# Editing a nanobody against 3-hydroxybutyrate dehydrogenase

The target is a bacterial 3-hydroxybutyrate dehydrogenase: MDVVNSRVAVITGAARGIGWELAKKFAEHGAKVALIDLHQTAVNEAVELLRCEGTEALGVACDVTSEAQLKAAIDQTVQQFERIDIFINNAGLQYVSMIEEFPTEKFEQLIRVMLIAPFMAIKHVFPIMKKQKYGRIINMASINGLVGFAGKAAYNSAKHGVIGLTKVAALEAAPYGITVNALCPGYVDTPLFVIN

The starting binder is a nanobody: QVQLQESGGGLVQPGGSLRLSCAASGFNYNDYLIYWVRQAPEKGLEWVSTISTIRKGKYYKESVKGRFTVSRDNAKNTLYLQMNSLKPEDAAQYYCATRKLGAGPPGPEYRGQGTQVTVSS

Folding the sequences together gives this model.
Amino acid sequence: MDVVNSRVAVITGAARGIGWELAKKFAEHGAKVALIDLHQTAVNEAVELLRCEGTEALGVACDVTSEAQLKAAIDQTVQQFERIDIFINNAGLQYVSMIEEFPTEKFEQLIRVMLIAPFMAIKHVFPIMKKQKYGRIINMASINGLVGFAGKAAYNSAKHGVIGLTKVAALEAAPYGITVNALCPGYVDTPLFVIN
Amino acid sequence: QVQLQESGGGLVQPGGSLRLSCAASGFNYNDYLIYWVRQAPEKGLEWVSTISTIRKGKYYKESVKGRFTVSRDNAKNTLYLQMNSLKPEDAAQYYCATRKLGAGPPGPEYRGQGTQVTVSS
């Protein structure tokens, strides 16, 4: 609650679902919020809703699988709010198919959205947070990051991979006062998946 | 052309109820956000409630949550604000307002003439 007051939070996949609920919660606790999502109109409405309640908000239509667009969204947030304290990698997709029927391009797409995009976000946000000596990065995971489910080859692989990425990033970030955690909605009481 | 006309205001006792209506036309609802806002004498404009078509959600200023309900009749292009358990601090001129979604200063671009809500014991 008070921990996020006056902090700047960036959330991907923020115009709907869990990302939107997170954006509202950060706003309710006094954070400035940058909402990143694919569709401009949905992002614009989300920003206006937060502004109605008095929140400083920025919205950026961004395909998180484009490193150039993601870097531009991060740079725009720093230009507007002068810092990034919290970065939540929440953008996600689902596709269900048995492996021999699973289109390779769909598998690649899910990996890009849920594993590669968090990597690119961390890559570009780390210099900002290291200079600040403060940062909180949260990668949205799933029970799919811990156990397997038939039909979910891409989603499962991406969510397992993002846990590995989280561990590596956390080790590199620790000397700089930065934490990197994965949040699993079904395992909120485990140390690995606790939001700080 | 954006057109907004509010009605349904009046005098009520504390604890009473009123239902405000806003006839709204002249814009694409997917491109605009519609608000209920209010202004008490010698006070600034205060946001009260918003309804979202895109998110299919209803949003309220904290002080009115649980007492006010916003709704929309798409067939009649009419926005409603049901106000229950009215308090003296709710007395104000109530406006239906809208703005196009996008870049620009925050806040309403268009509003109607308003409808007066008076709460007195």

The site is mostly helical, covering one face of the target's Q40–E53 stretch along with W20, K24 and the loop residues A15 and R16. The starting nanobody cannot be placed on the target with confidence.

All structures and changes in binding here are computationally predicted, not measured. Numbering runs sequentially along each chain, without an antibody scheme. Each trial edits the incumbent, the best design so far.

## Trial 1: G102→T

G102→T, in the binder's CDR3 loop, is expected to enhance affinity and is kept. A credible pose appears, with the T102 backbone hydrogen-bonded to target R51. Threonine may help by restricting the loop's flexibility.

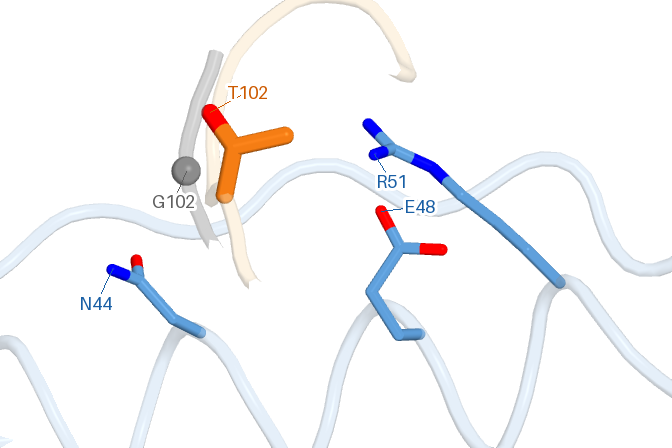
G102→T beside target N44, E48 and R51, with the old residue gray, the new one orange and target residues blue. The close-ups each come from a single predicted structure, whose polar contacts are dashed; the text counts only contacts that most of the models share.

## Trial 2: I54→Y

I54→Y, in CDR2, scores below the incumbent. Isoleucine rests against target T41 and E45, whereas tyrosine yields no reliable pose, perhaps because its ring is too bulky.

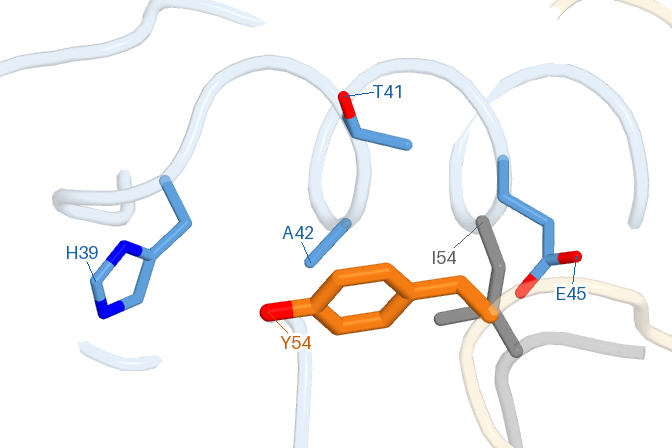
I54→Y near target T41, A42 and E45.

## Trial 3: L33→P/R55→N/Y59→F

L33→P/R55→N/Y59→F brings a large predicted loss. In the incumbent, L33 touches target E48 and L49, R55 forms a salt bridge with target E45, and Y59 meets target L49. The variant cannot be placed reliably, and no single substitution can be blamed.

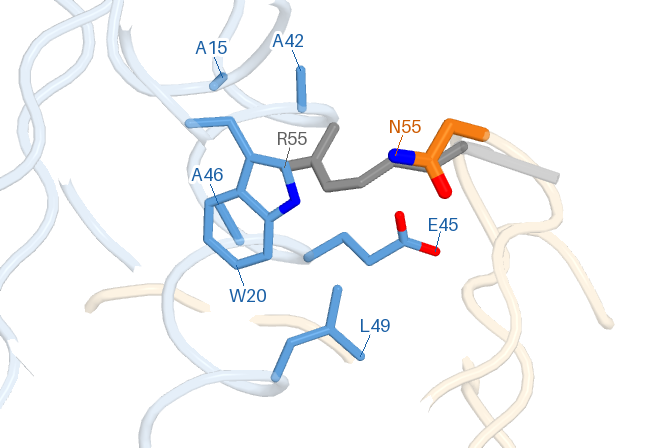
R55→N overlaid on the earlier pose, near target A15, W20 and E45.

## Trial 4: Y59→W

Y59→W, in CDR2, is strongly disfavored by the calculation. Tyrosine lies against target L49, but tryptophan leaves no convincing pose. Its larger ring system may not fit.

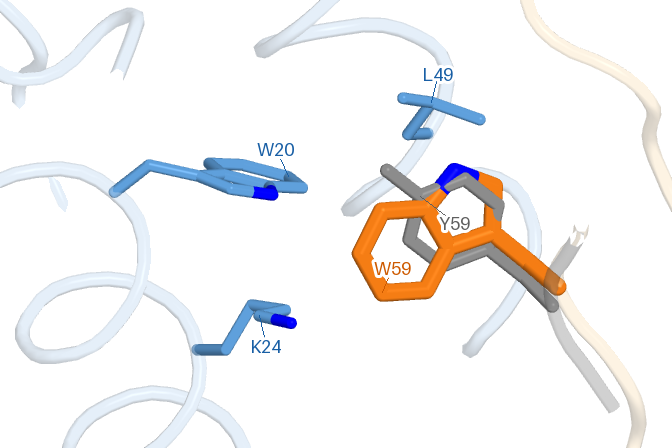
Y59→W with target W20, K24 and L49.

## Trial 5: R55→L

R55→L, in CDR2, gives a large predicted gain and enters the incumbent. Arginine's salt bridge to target E45 goes, as do its hydrogen bonds to the target backbone at A15 and A42. Leucine keeps the backbone bond to E45 and the packing against target A15, W20 and A46, and adds L49.

Those four side chains form a hydrophobic patch, which probably suits leucine better than a charged group that is costly to bury. The CDR3 bonds to target R51 also disappear.

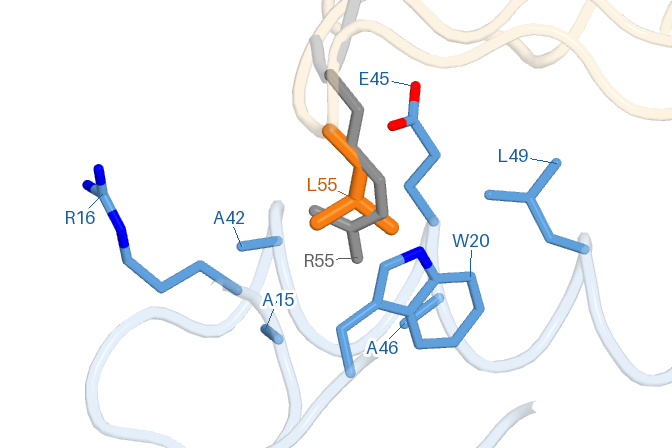
R55→L among target A15, W20, E45, A46 and L49.

## Trial 6: Y59→L

The predicted effect of Y59→L is negative. In the incumbent, tyrosine now hydrogen-bonds to target W20 and touches W20, K24 and L49. Leucine retains only L49, suggesting that tyrosine's reach and hydroxyl matter.

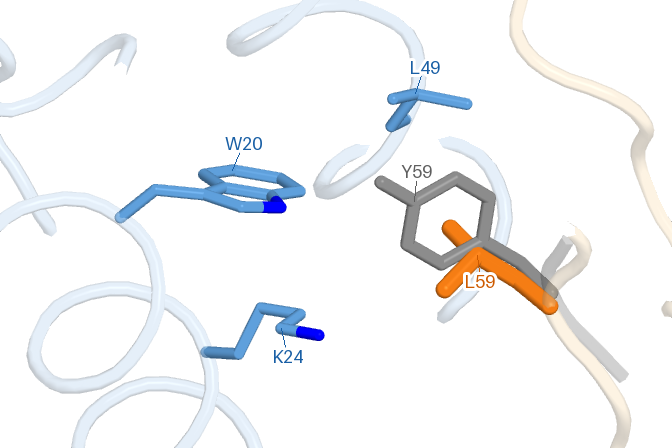
Y59→L beside target W20, K24 and L49.

## Trial 7: A103→G

A103→G, in CDR3, scores level with the incumbent and is not adopted. Alanine only grazes target Q40, N44 and G59, so there seems little to lose. Glycine makes no lasting contact, while binder R99 gains one with target E48.

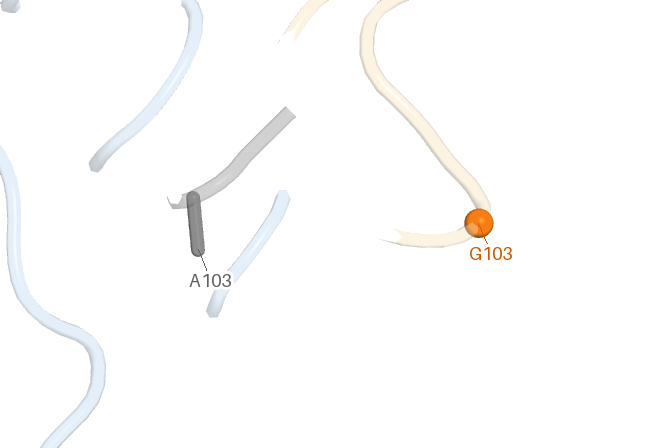
A103→G, with the old binder overlaid on the new pose.

## Trial 8: T53→V/A103→G/P105→K

T53→V/A103→G/P105→K is favored by the calculation, and all three carry forward. In CDR2, V53 preserves a backbone hydrogen bond to target E45. In CDR3, K105 brushes target N44, where proline had no steady partner.

New backbone bonds link binder L101 and G103 to target N44, and binder G104 to target Q40. A better-seated CDR3 may explain the gain. A103→G was neutral alone, and the credit cannot be assigned to one substitution.

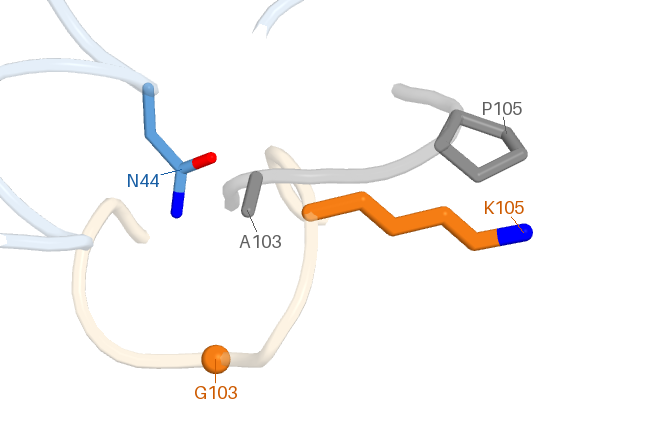
A103→G and P105→K near target N44, with the old binder overlaid on the new pose.

## Trial 9: I54→T

I54→T is expected to reduce affinity. Threonine adds a hydrogen bond to target E45 but gives up isoleucine's packing against T41 and A42, and two CDR3 backbone bonds vanish. Nonpolar coverage seems worth more here than the extra bond.

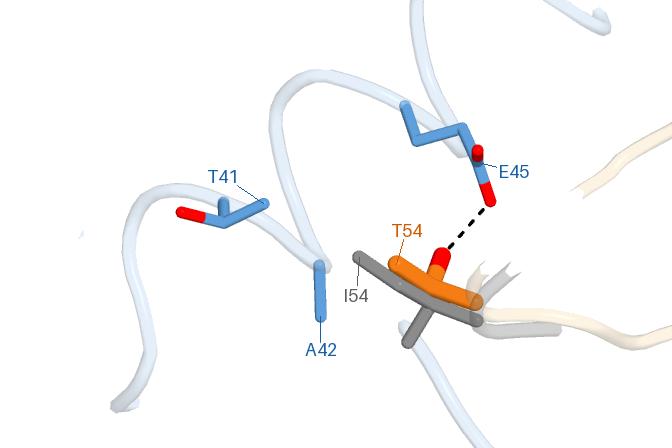
I54→T against target T41, A42 and E45.

## Trial 10: T102→G

The reversion T102→G is a predicted loss. Both residues only skim the target, but with glycine, binder L101 loses its bond to target N44, and binder L55 its contact with target L49. This fits an indirect role for threonine in shaping the loop.

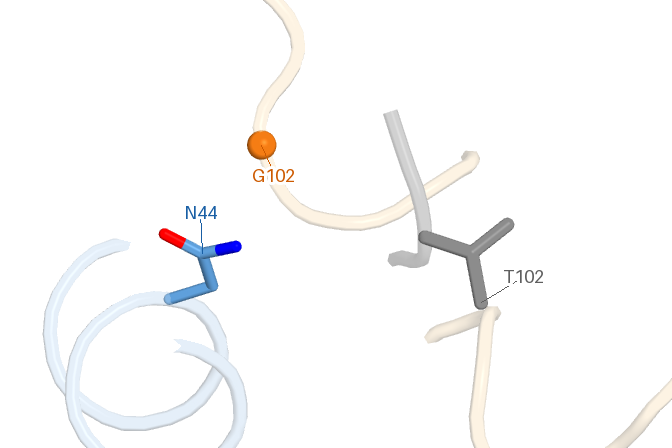
T102→G near target N44, with the old binder overlaid on the new pose.

## Trial 11: T50→W

T50→W, in CDR2, scores far below the incumbent. Threonine touches only target L49, while tryptophan also reaches E48 and C52. However, binder V53 and I54 lose their backbone bonds to target E45, so the bulk probably pries CDR2 away from the helix.

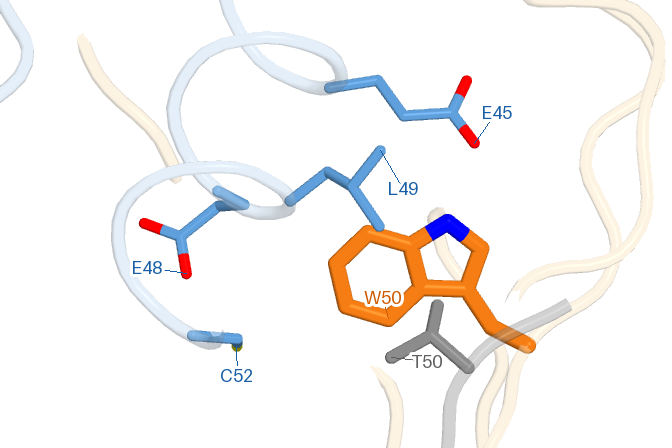
T50→W with target E45, E48, L49 and C52.

## Trial 12: L55→S

L55→S is expected to reduce affinity sharply. Small, polar serine gives up leucine's hold on the hydrophobic patch and scarcely reaches target E45. The pose shifts, suggesting that leucine acts as an anchor.

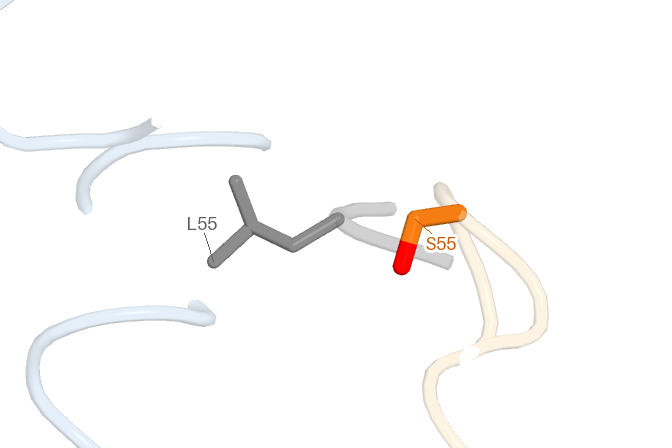
L55→S, with the old binder overlaid on the new pose.

## Trial 13: G104→A

G104→A leaves predicted affinity essentially unchanged, so glycine stays. Both residues bond to target Q40 through the backbone, which an added methyl apparently does not disturb.

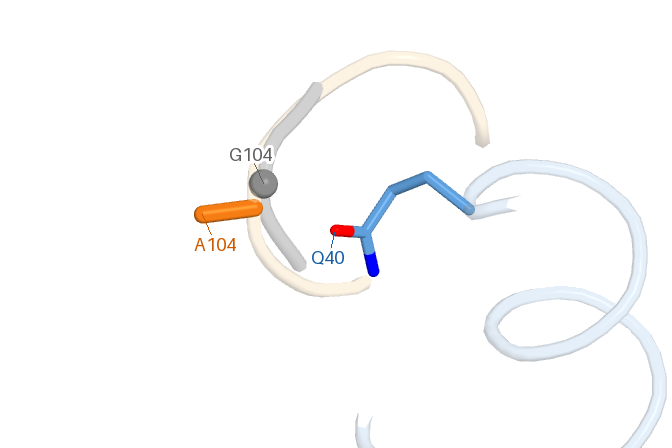
G104→A beside target Q40.

## Trial 14: S52→R/L55→V/R99→Y

The predicted effect of S52→R/L55→V/R99→Y is strongly negative, and no dependable pose remains. The binder trades a lightly touching serine for a long charged residue, shortens its leucine anchor and removes R99's salt bridge to target E48. Any of these could contribute.

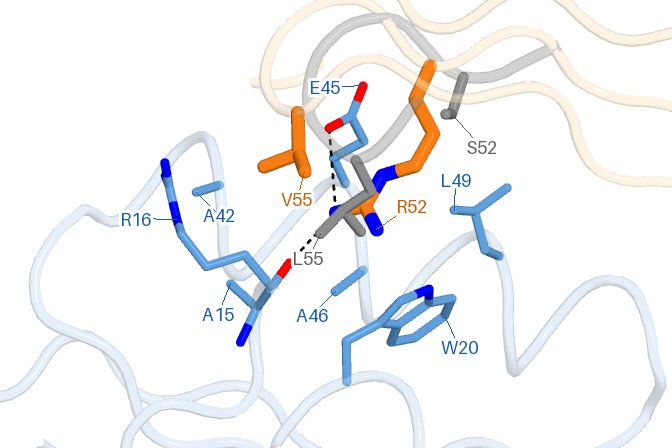
L55→V and S52→R near target W20, E45 and L49.

## Trial 15: L55→F

L55→F is disfavored by the calculation. Phenylalanine covers the same four hydrophobic target residues as leucine but loses the backbone bond to target E45. The larger ring may hold the main chain out of position.

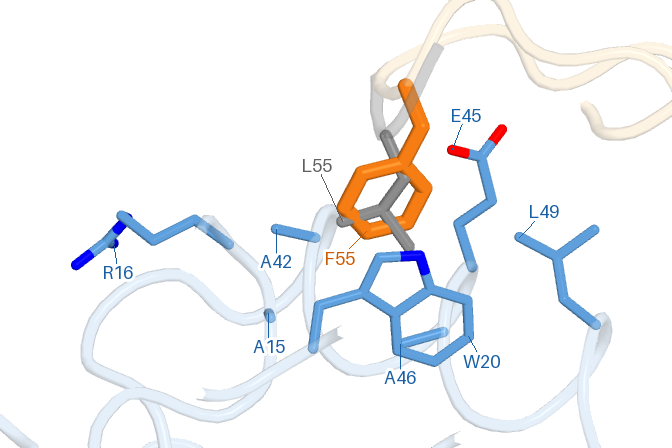
L55→F among target A15, W20, E45, A46 and L49.

## Trial 16: T102→Y

T102→Y scores below the incumbent. Where threonine grazes target T41 and N44, tyrosine makes a backbone bond to target R51. Other contacts rearrange, with binder L55 losing target A15 and binder G104 losing target Q40, which may outweigh the gains.

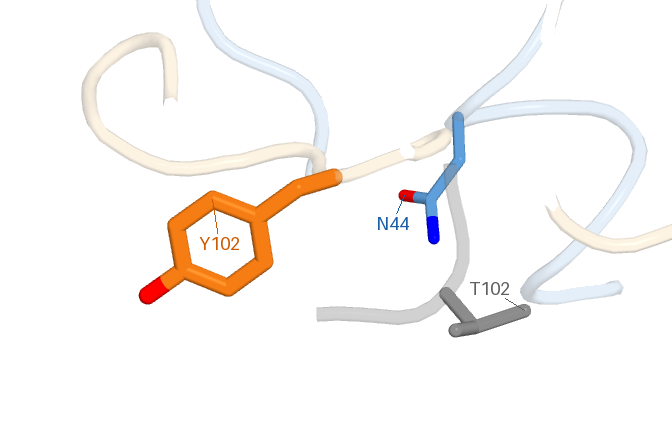
T102→Y near target N44, with the old binder overlaid on the new pose.

## Trial 17: L33→N/Y59→N/G103→Q

L33→N/Y59→N/G103→Q produces a large predicted loss and no trustworthy pose. Polar amides replace the leucine against target E45 and E48, the tyrosine against target W20 and L49, and the glycine bonded to target N44. Lost packing is a plausible cause, though the three effects cannot be separated.

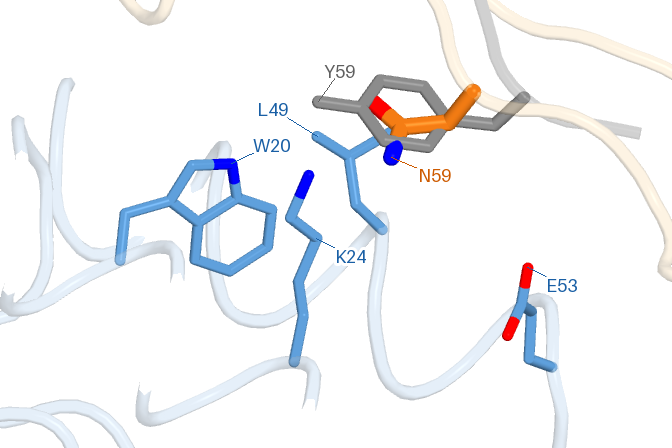
Y59→N with target W20, K24, L49 and E53.

## Trial 18: G104→H

The predicted effect of G104→H is neutral, and the incumbent stands. The backbone bond to target Q40 survives, as it does with alanine, so the side chain seems to matter little.

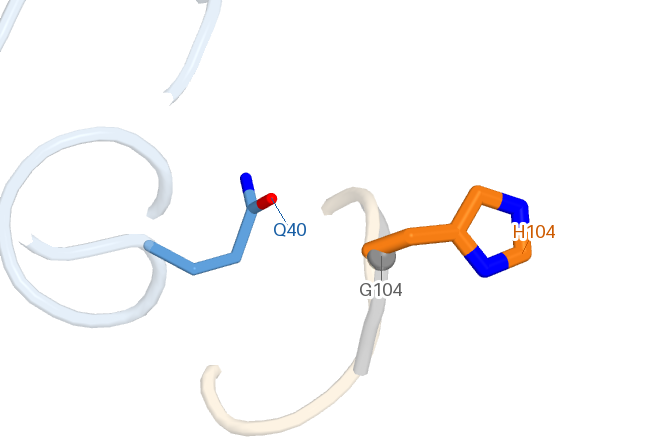
G104→H beside target Q40.

## The final design and what the target wants

The best design comes from trial 8 and carries T53→V/R55→L/G102→T/A103→G/P105→K. It scores far above the start, with moderate confidence in its modelled interface.

Its sequence is: QVQLQESGGGLVQPGGSLRLSCAASGFNYNDYLIYWVRQAPEKGLEWVSTISVILKGKYYKESVKGRFTVSRDNAKNTLYLQMNSLKPEDAAQYYCATRKLTGGKPGPEYRGQGTQVTVSS

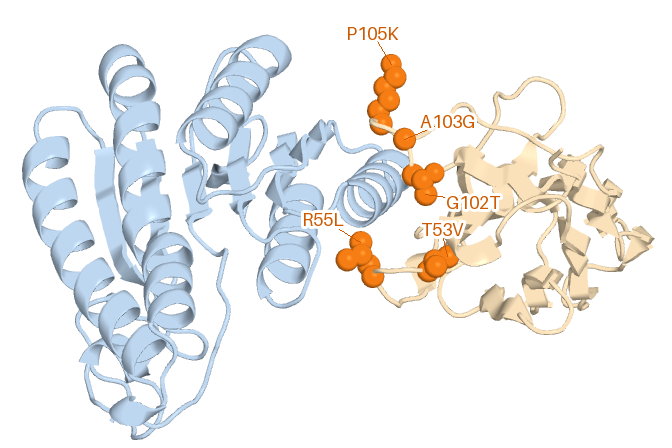
The final complex, with the target pale blue, the binder pale orange and the changed side chains as orange spheres.

The predictions favor a medium-sized hydrophobic side chain at binder position 55, against target A15, W20, A46 and L49. Leucine outscores arginine, serine and phenylalanine there. Beside it, they favor isoleucine at 54, covering target T41 and A42, and tyrosine at 59, spanning target W20 and L49.

The modelled polar contacts come largely from the binder's backbone: positions 53–55 bond to target E45, and CDR3 bonds to target N44 and Q40. Binder R99 adds a salt bridge to target E48, though it is never tested alone. Threonine is preferred at binder position 102, probably for loop shape, while 104 tolerates alanine or histidine.

The calculations argue against polar or charged residues on the hydrophobic patch, tryptophan at binder positions 50 or 59, and tyrosine at 54 or 102. They favor side chains that fill the available space while leaving the backbone hydrogen bonds intact.